The target is the response regulator receiver domain-containing protein from Pricia.

Target sequence: MKYDLIYLVDDFDVVNFLHRILLRKLGLEERAKVFTNPEKALEDIQAHGGEDLRILILLDINMPEMSGFEFLEHMMVGTFSQNIDVIIVTSSVSESDMGLAKEYPRFVRDFVTKPLQINRLRDITKSVDGIEKSNLP

Starting binder: MSEEEKYQKKLDKEADRALKELLKIIEKRSGGKLKISEERKKKLKKSLREFFEEADDPKKSKDPQEKKQTILEEVEEILQ

Computed backbone of the complex, before any changes:
Amino acid sequence: MKYDLIYLVDDFDVVNFLHRILLRKLGLEERAKVFTNPEKALEDIQAHGGEDLRILILLDINMPEMSGFEFLEHMMVGTFSQNIDVIIVTSSVSESDMGLAKEYPRFVRDFVTKPLQINRLRDITKSVDGIEKSNLP
Amino acid sequence: MSEEEKYQKKLDKEADRALKELLKIIEKRSGGKLKISEERKKKLKKSLREFFEEADDPKKSKDPQEKKQTILEEVEEILQ
């Protein structure tokens, strides 16, 4: 398993639900943290700042009080000690939003439509099982 | 019970659980005022079932001849 925590950040709770049931199907639901308020998600991520954690964020763009791009700006200017990967999820793909997403290469790994497809989510979260462990019978 | 029957039963239980959770979300968003017909519930369950089937067998996904109304689109129609 690549990630210790998986943040689902979208103001539309049905999207968060769909991503959560995909994670349930992958056996990863217990690692999920669900937020409809992006500012609270940032606070929670920062609260883990003293821990050596790998974090995945599924991040919506169009949120009413803090857009996904504003969320990313907070991450860029803040101090985050965790390894954080972001997948931007959106209702439709626009060239301007794709261009903006490329301005955050430190965090953003992909830009996809909602909901994220299970195959993509499986690939992103795929565990490197047994590579660093001994192979005992 | 055959392995196919066991799978279909497991899939049905997963879809039922997910449907109950989804209906609670819809009810909460509508302030409890929305009545969802049994036909809409059956359609939502079918879509959830297909969602789980695609997760179990990725080769089945993306039939270009099938209608592609997403669960999100179905919920949006319900909430209008």

Every structure and every effect on binding described here is computed rather than measured.

The first variant carries E76Q in the binder's third helix, where the glutamate only grazes target F12. Predicted binding is about the same, so the starting design remains the baseline. The glutamine rests more fully against F12, but this contact apparently adds little.

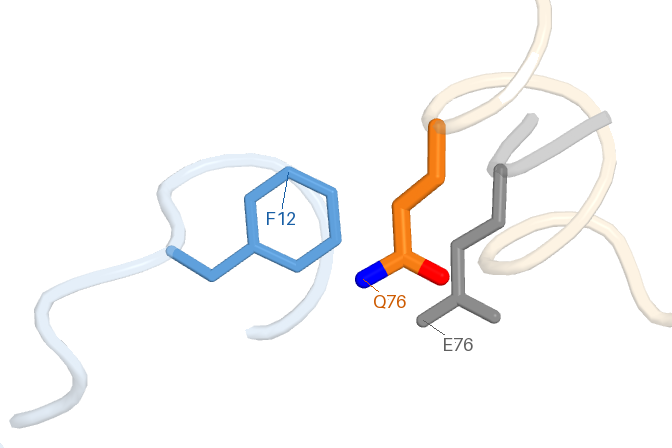
E76Q beside target F12, with the old side chain in gray, the new one in orange and target residues in blue. Only one of the repeated predictions is pictured each time, with dashes for its possible hydrogen bonds; the text goes by what most predictions agree on, which may be fewer bonds.

A55Y replaces a helix 2 alanine that sits against target K25 and I118. The modelled interface deteriorates, and the alanine stays. Tyrosine keeps those neighbors, reaches target L26 and R122, and forms a backbone hydrogen bond with R122. The added contacts do not explain the loss, although the ring may be too bulky here.

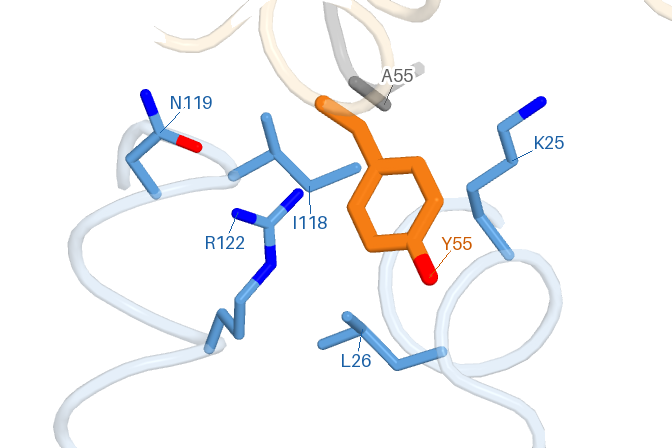
A55Y with target K25, L26, I118, N119 and R122.

K62W changes a binder loop lysine that has no lasting contact with the target. Expected affinity hardly moves, and the substitution is not kept. Tryptophan finds no steady partner either, probably because the position is too far from the target.

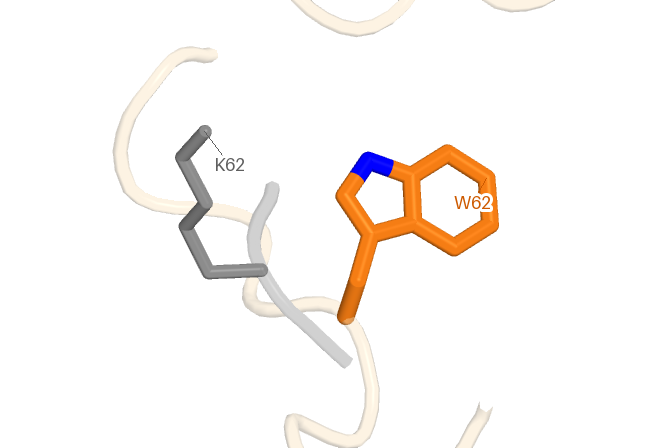
K62W, with the old binder laid onto the new pose and no target residue near enough to draw.

In helix 2, F51Y adds a hydroxyl to a ring that lies against target I21 and L22. This variant is a poorer predicted binder and is set aside. Tyrosine retains the packing and hydrogen bonds to the backbone of target L116. Perhaps that bond does not repay the cost of removing water from the hydroxyl in a nonpolar site.

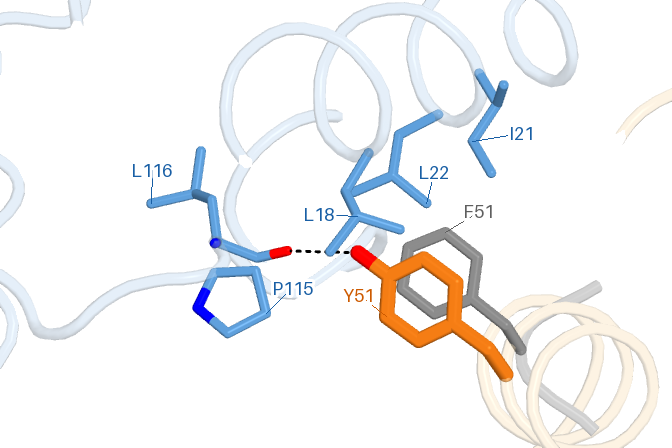
F51Y among target L18, I21, L22, P115 and L116.

E76S shortens the binder glutamate at the edge of target F12. The modelled interface is essentially unchanged, and the baseline stands. Serine also just brushes the ring. With glutamate, glutamine and serine faring alike, neither charge nor length seems to matter much here.

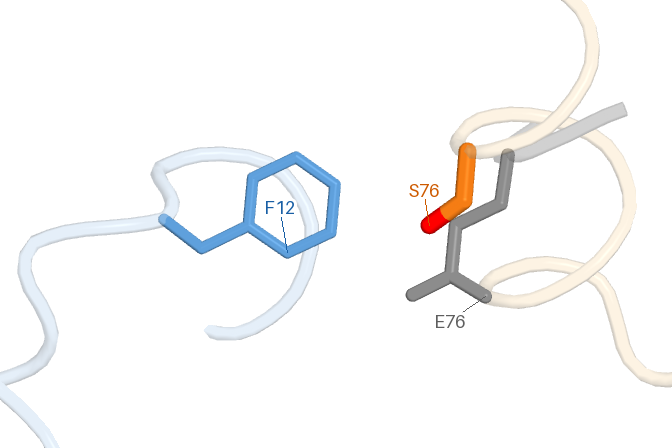
E76S next to target F12.

I25N puts an amide in helix 1, in place of an isoleucine touching target D13 and F17. It is predicted to destabilize the complex greatly and is discarded. Asparagine contacts target D13 and V14 but leaves F17, while binder R17 parts from target R24. A polar group is probably a poor replacement for hydrocarbon beside this hydrophobic surface.

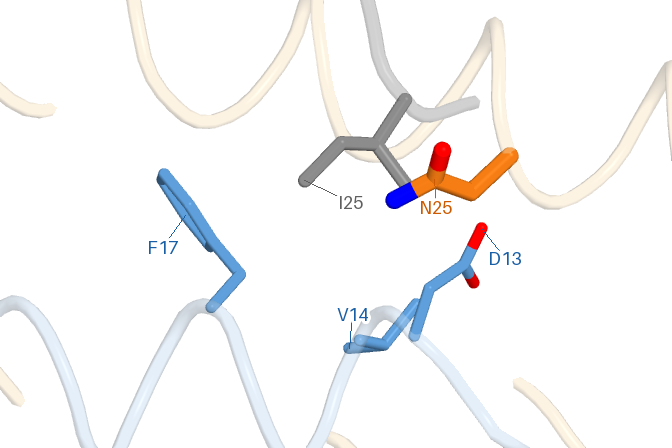
I25N with target D13, V14 and F17.

R17E reverses the charge of a helix 1 arginine that lies against the similarly positive target R24. The variant is about level by the score, so arginine remains. The new glutamate makes no steady target contact, though binder E21 gains a salt bridge to target R20. Any relief from repulsion may be offset by lost packing.

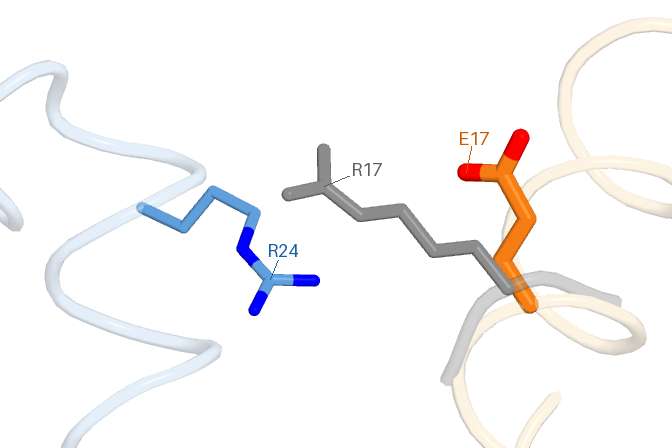
R17E and target R24.

Also in helix 1, E14F replaces a glutamate that forms a salt bridge with target K25. Expected affinity is sharply reduced, and the glutamate is retained. Phenylalanine finds no stable partner. Binder F51 shifts from target I21 to P115, binder R17 stops packing against target R24, and binder E21 pairs with target R20. The lost salt bridge is a likely cause, perhaps compounded by the altered packing.

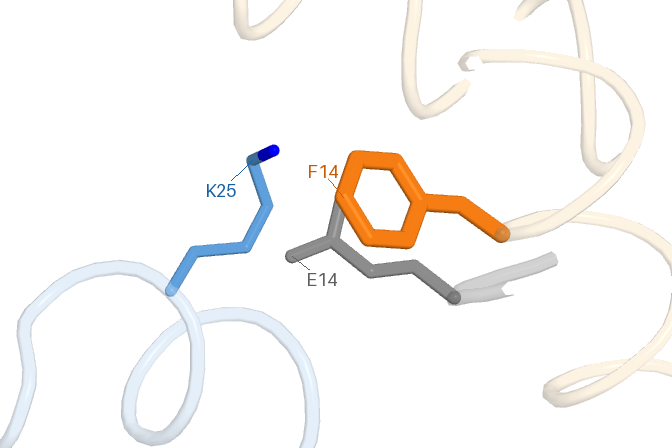
E14F and target K25.

K68Q substitutes a helix 3 lysine that has no consistent target contact. The modelled interface improves, and this variant becomes the baseline. Glutamine lies against target P115 and hydrogen bonds to the backbone of target L116. Binder L48 now meets target F17 and binder Q65 meets P115, while binder L72 leaves target F12 and V15. The neutral amide plausibly anchors helix 3 to this target loop.

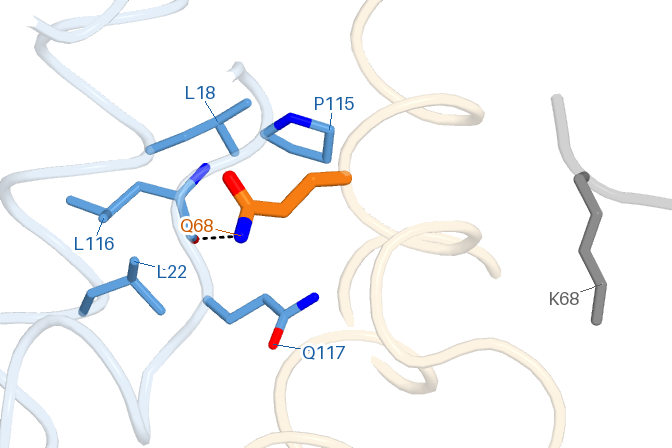
K68Q with target L18, L22, P115, L116 and Q117, the old binder laid onto the new pose.

On this background, I25V trims a carbon from the binder isoleucine that meets target D13 and F17. Predicted binding holds steady, and the baseline keeps isoleucine. Valine touches target D13 and V14, and binder E76 settles against target F12. Asparagine makes the same switch from F17 to V14, which suggests that its penalty comes more from polarity or shape than from leaving F17.

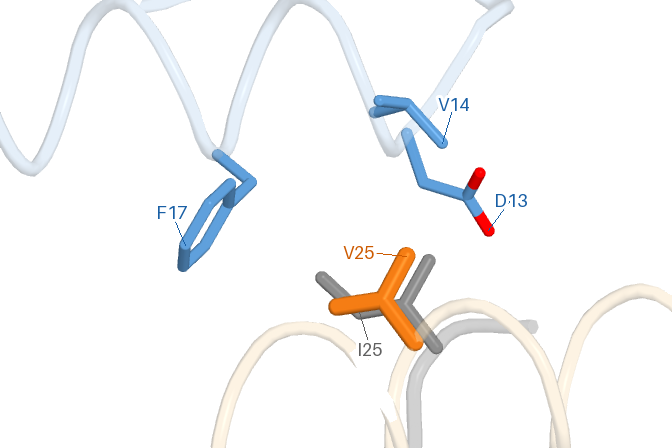
I25V beside target D13, V14 and F17.

Q65E introduces a negative charge in helix 3, where glutamine rests on target P115. The variant is neither superior nor inferior by the score and is not carried forward. Glutamate keeps the proline contact, presumably because its shape is so similar.

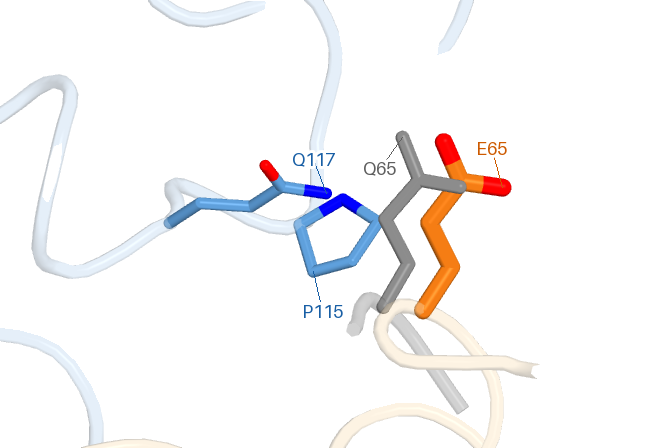
Q65E with target P115 and Q117.

I25F exchanges the binder isoleucine next to target D13 and F17 for an aromatic residue. The result is a far poorer predicted binder, which is dropped. The ring touches only D13, and binder L48 also loses F17, although binder Q68 gains target L18 and binder L72 regains target F12 and V15. Together with the asparagine and valine variants, this suggests that the site suits a compact, nonpolar side chain.

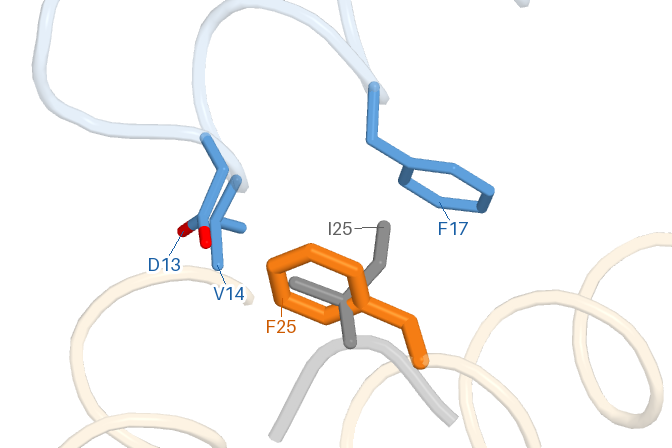
I25F near target D13, V14 and F17.

L22T places a smaller, more polar residue in helix 1, where the binder's leucine leans on target F17. The modelled interface deteriorates severely, so leucine stays. Threonine scarcely reaches F17, and binder L48 loses that ring. New contacts from binder A18, I25 and L72, to target F17, V14 and F12 respectively, do not compensate. The likely cost is poorer burial of F17, and threonine is also less favorable in a helix.

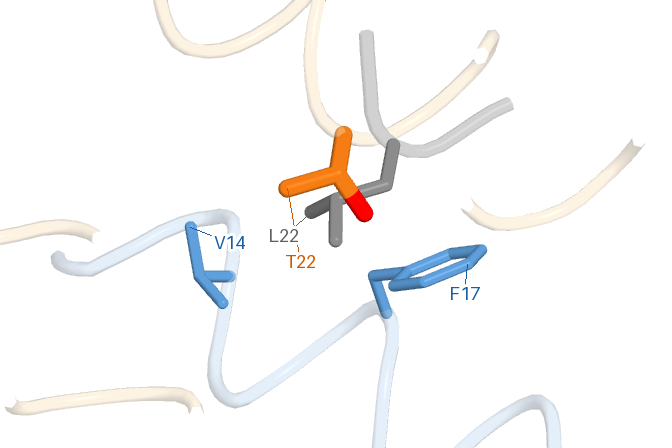
L22T with target V14 and F17.

E21D shortens a helix 1 glutamate that touches target F17 and forms a salt bridge with target R24. It is expected to reduce affinity and is not adopted. Aspartate preserves both interactions, but binder A55 separates from target K25 and binder P58 from target N119. Holding the salt bridge with a shorter side chain may shift the binder at the expense of distant contacts.

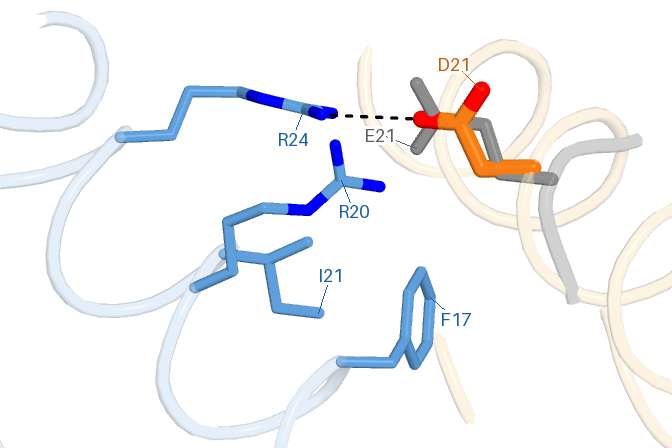
E21D among target F17, R20, I21 and R24.

In helix 2, L48R replaces a leucine in contact with target F17. This variant is far inferior by the score, and the baseline is unchanged. No reliable pose emerges, so the arginine's contacts cannot be described. A long, charged side chain may be incompatible with the hydrophobic packing around F17.

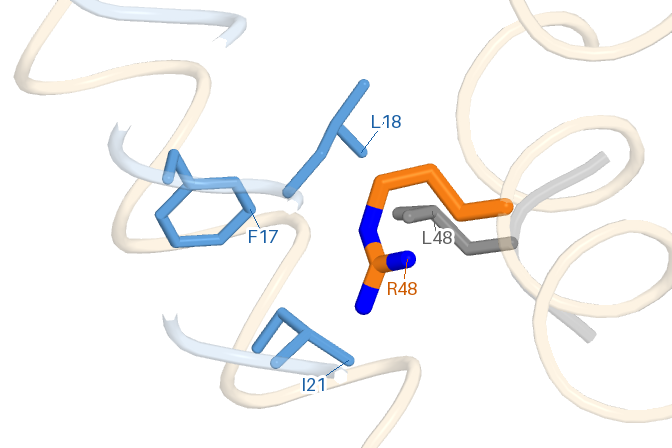
L48R with target F17, L18 and I21.

One turn along, F52L exchanges a phenylalanine lying against target I21 and K25 for leucine. The substitution is predicted to stabilize the complex and joins K68Q in the baseline. Leucine keeps K25 and gives up I21. Meanwhile, binder P58 reaches target I118, binder Q65 hydrogen bonds to target T113, and binder Q68 meets target L18. The smaller side chain may let the binder's loop and third helix settle closer.

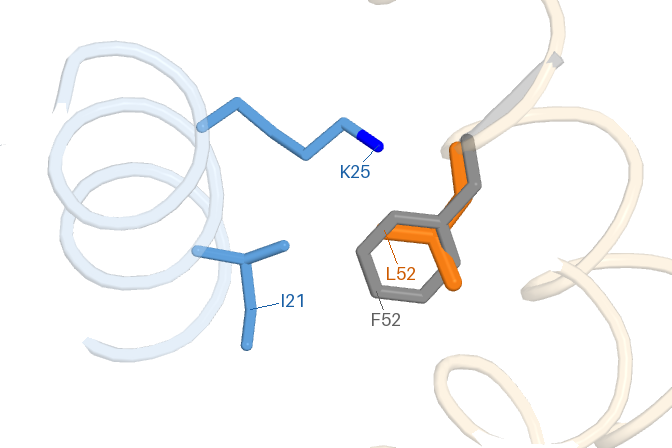
F52L beside target I21 and K25.

Q65Y replaces the binder glutamine that now hydrogen bonds to target T113 and touches target Q117. Expected affinity is about the same, and glutamine remains. Tyrosine also bonds to T113 but rests on target P115 instead of Q117, apparently an even trade.

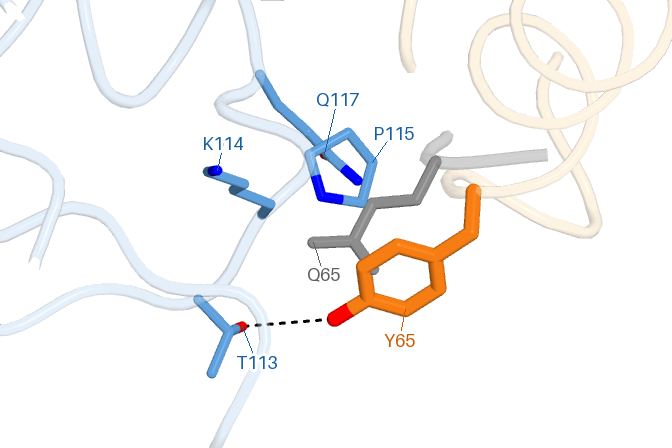
Q65Y with target T113, K114, P115 and Q117.

The best design overall carries K68Q and F52L, and is a better predicted binder than the start, with a confidently modelled interface.

Final binder: MSEEEKYQKKLDKEADRALKELLKIIEKRSGGKLKISEERKKKLKKSLREFLEEADDPKKSKDPQEKQQTILEEVEEILQ

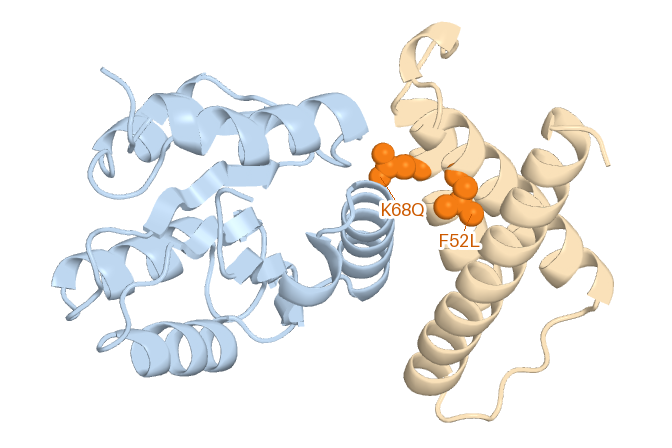
The final complex, with the target in pale blue, the binder in pale orange and the side chains that differ from the start as orange spheres.

The predictions favor a binder that covers the target's hydrophobic helical face, V14, F17, L18, I21 and L22, with well-fitted nonpolar side chains. Around target F17, this means leucine at binder positions 22 and 48, and isoleucine or valine at 25. Further along the binder, phenylalanine is preferred to tyrosine at 51, leucine to phenylalanine at 52, and alanine to tyrosine at 55. Binder I71, L72 and V75 complete the patch, though no variant tests them.

Around that patch, the predictions favor polar groups with enough reach: binder E14 for target K25, binder E21 for target R20 and R24, and binder Q68 for the backbone of target L116. Salt bridges from binder R29 to target D13 and from binder D56 to target K25 are present but untested. Binder positions 17, 62, 65 and 76 tolerate the substitutions tried without gain. The changes to avoid are polar or charged groups in the hydrophobic patch, aromatic bulk at binder positions 25 and 55, removal of the acid at 14 and its shortening at 21.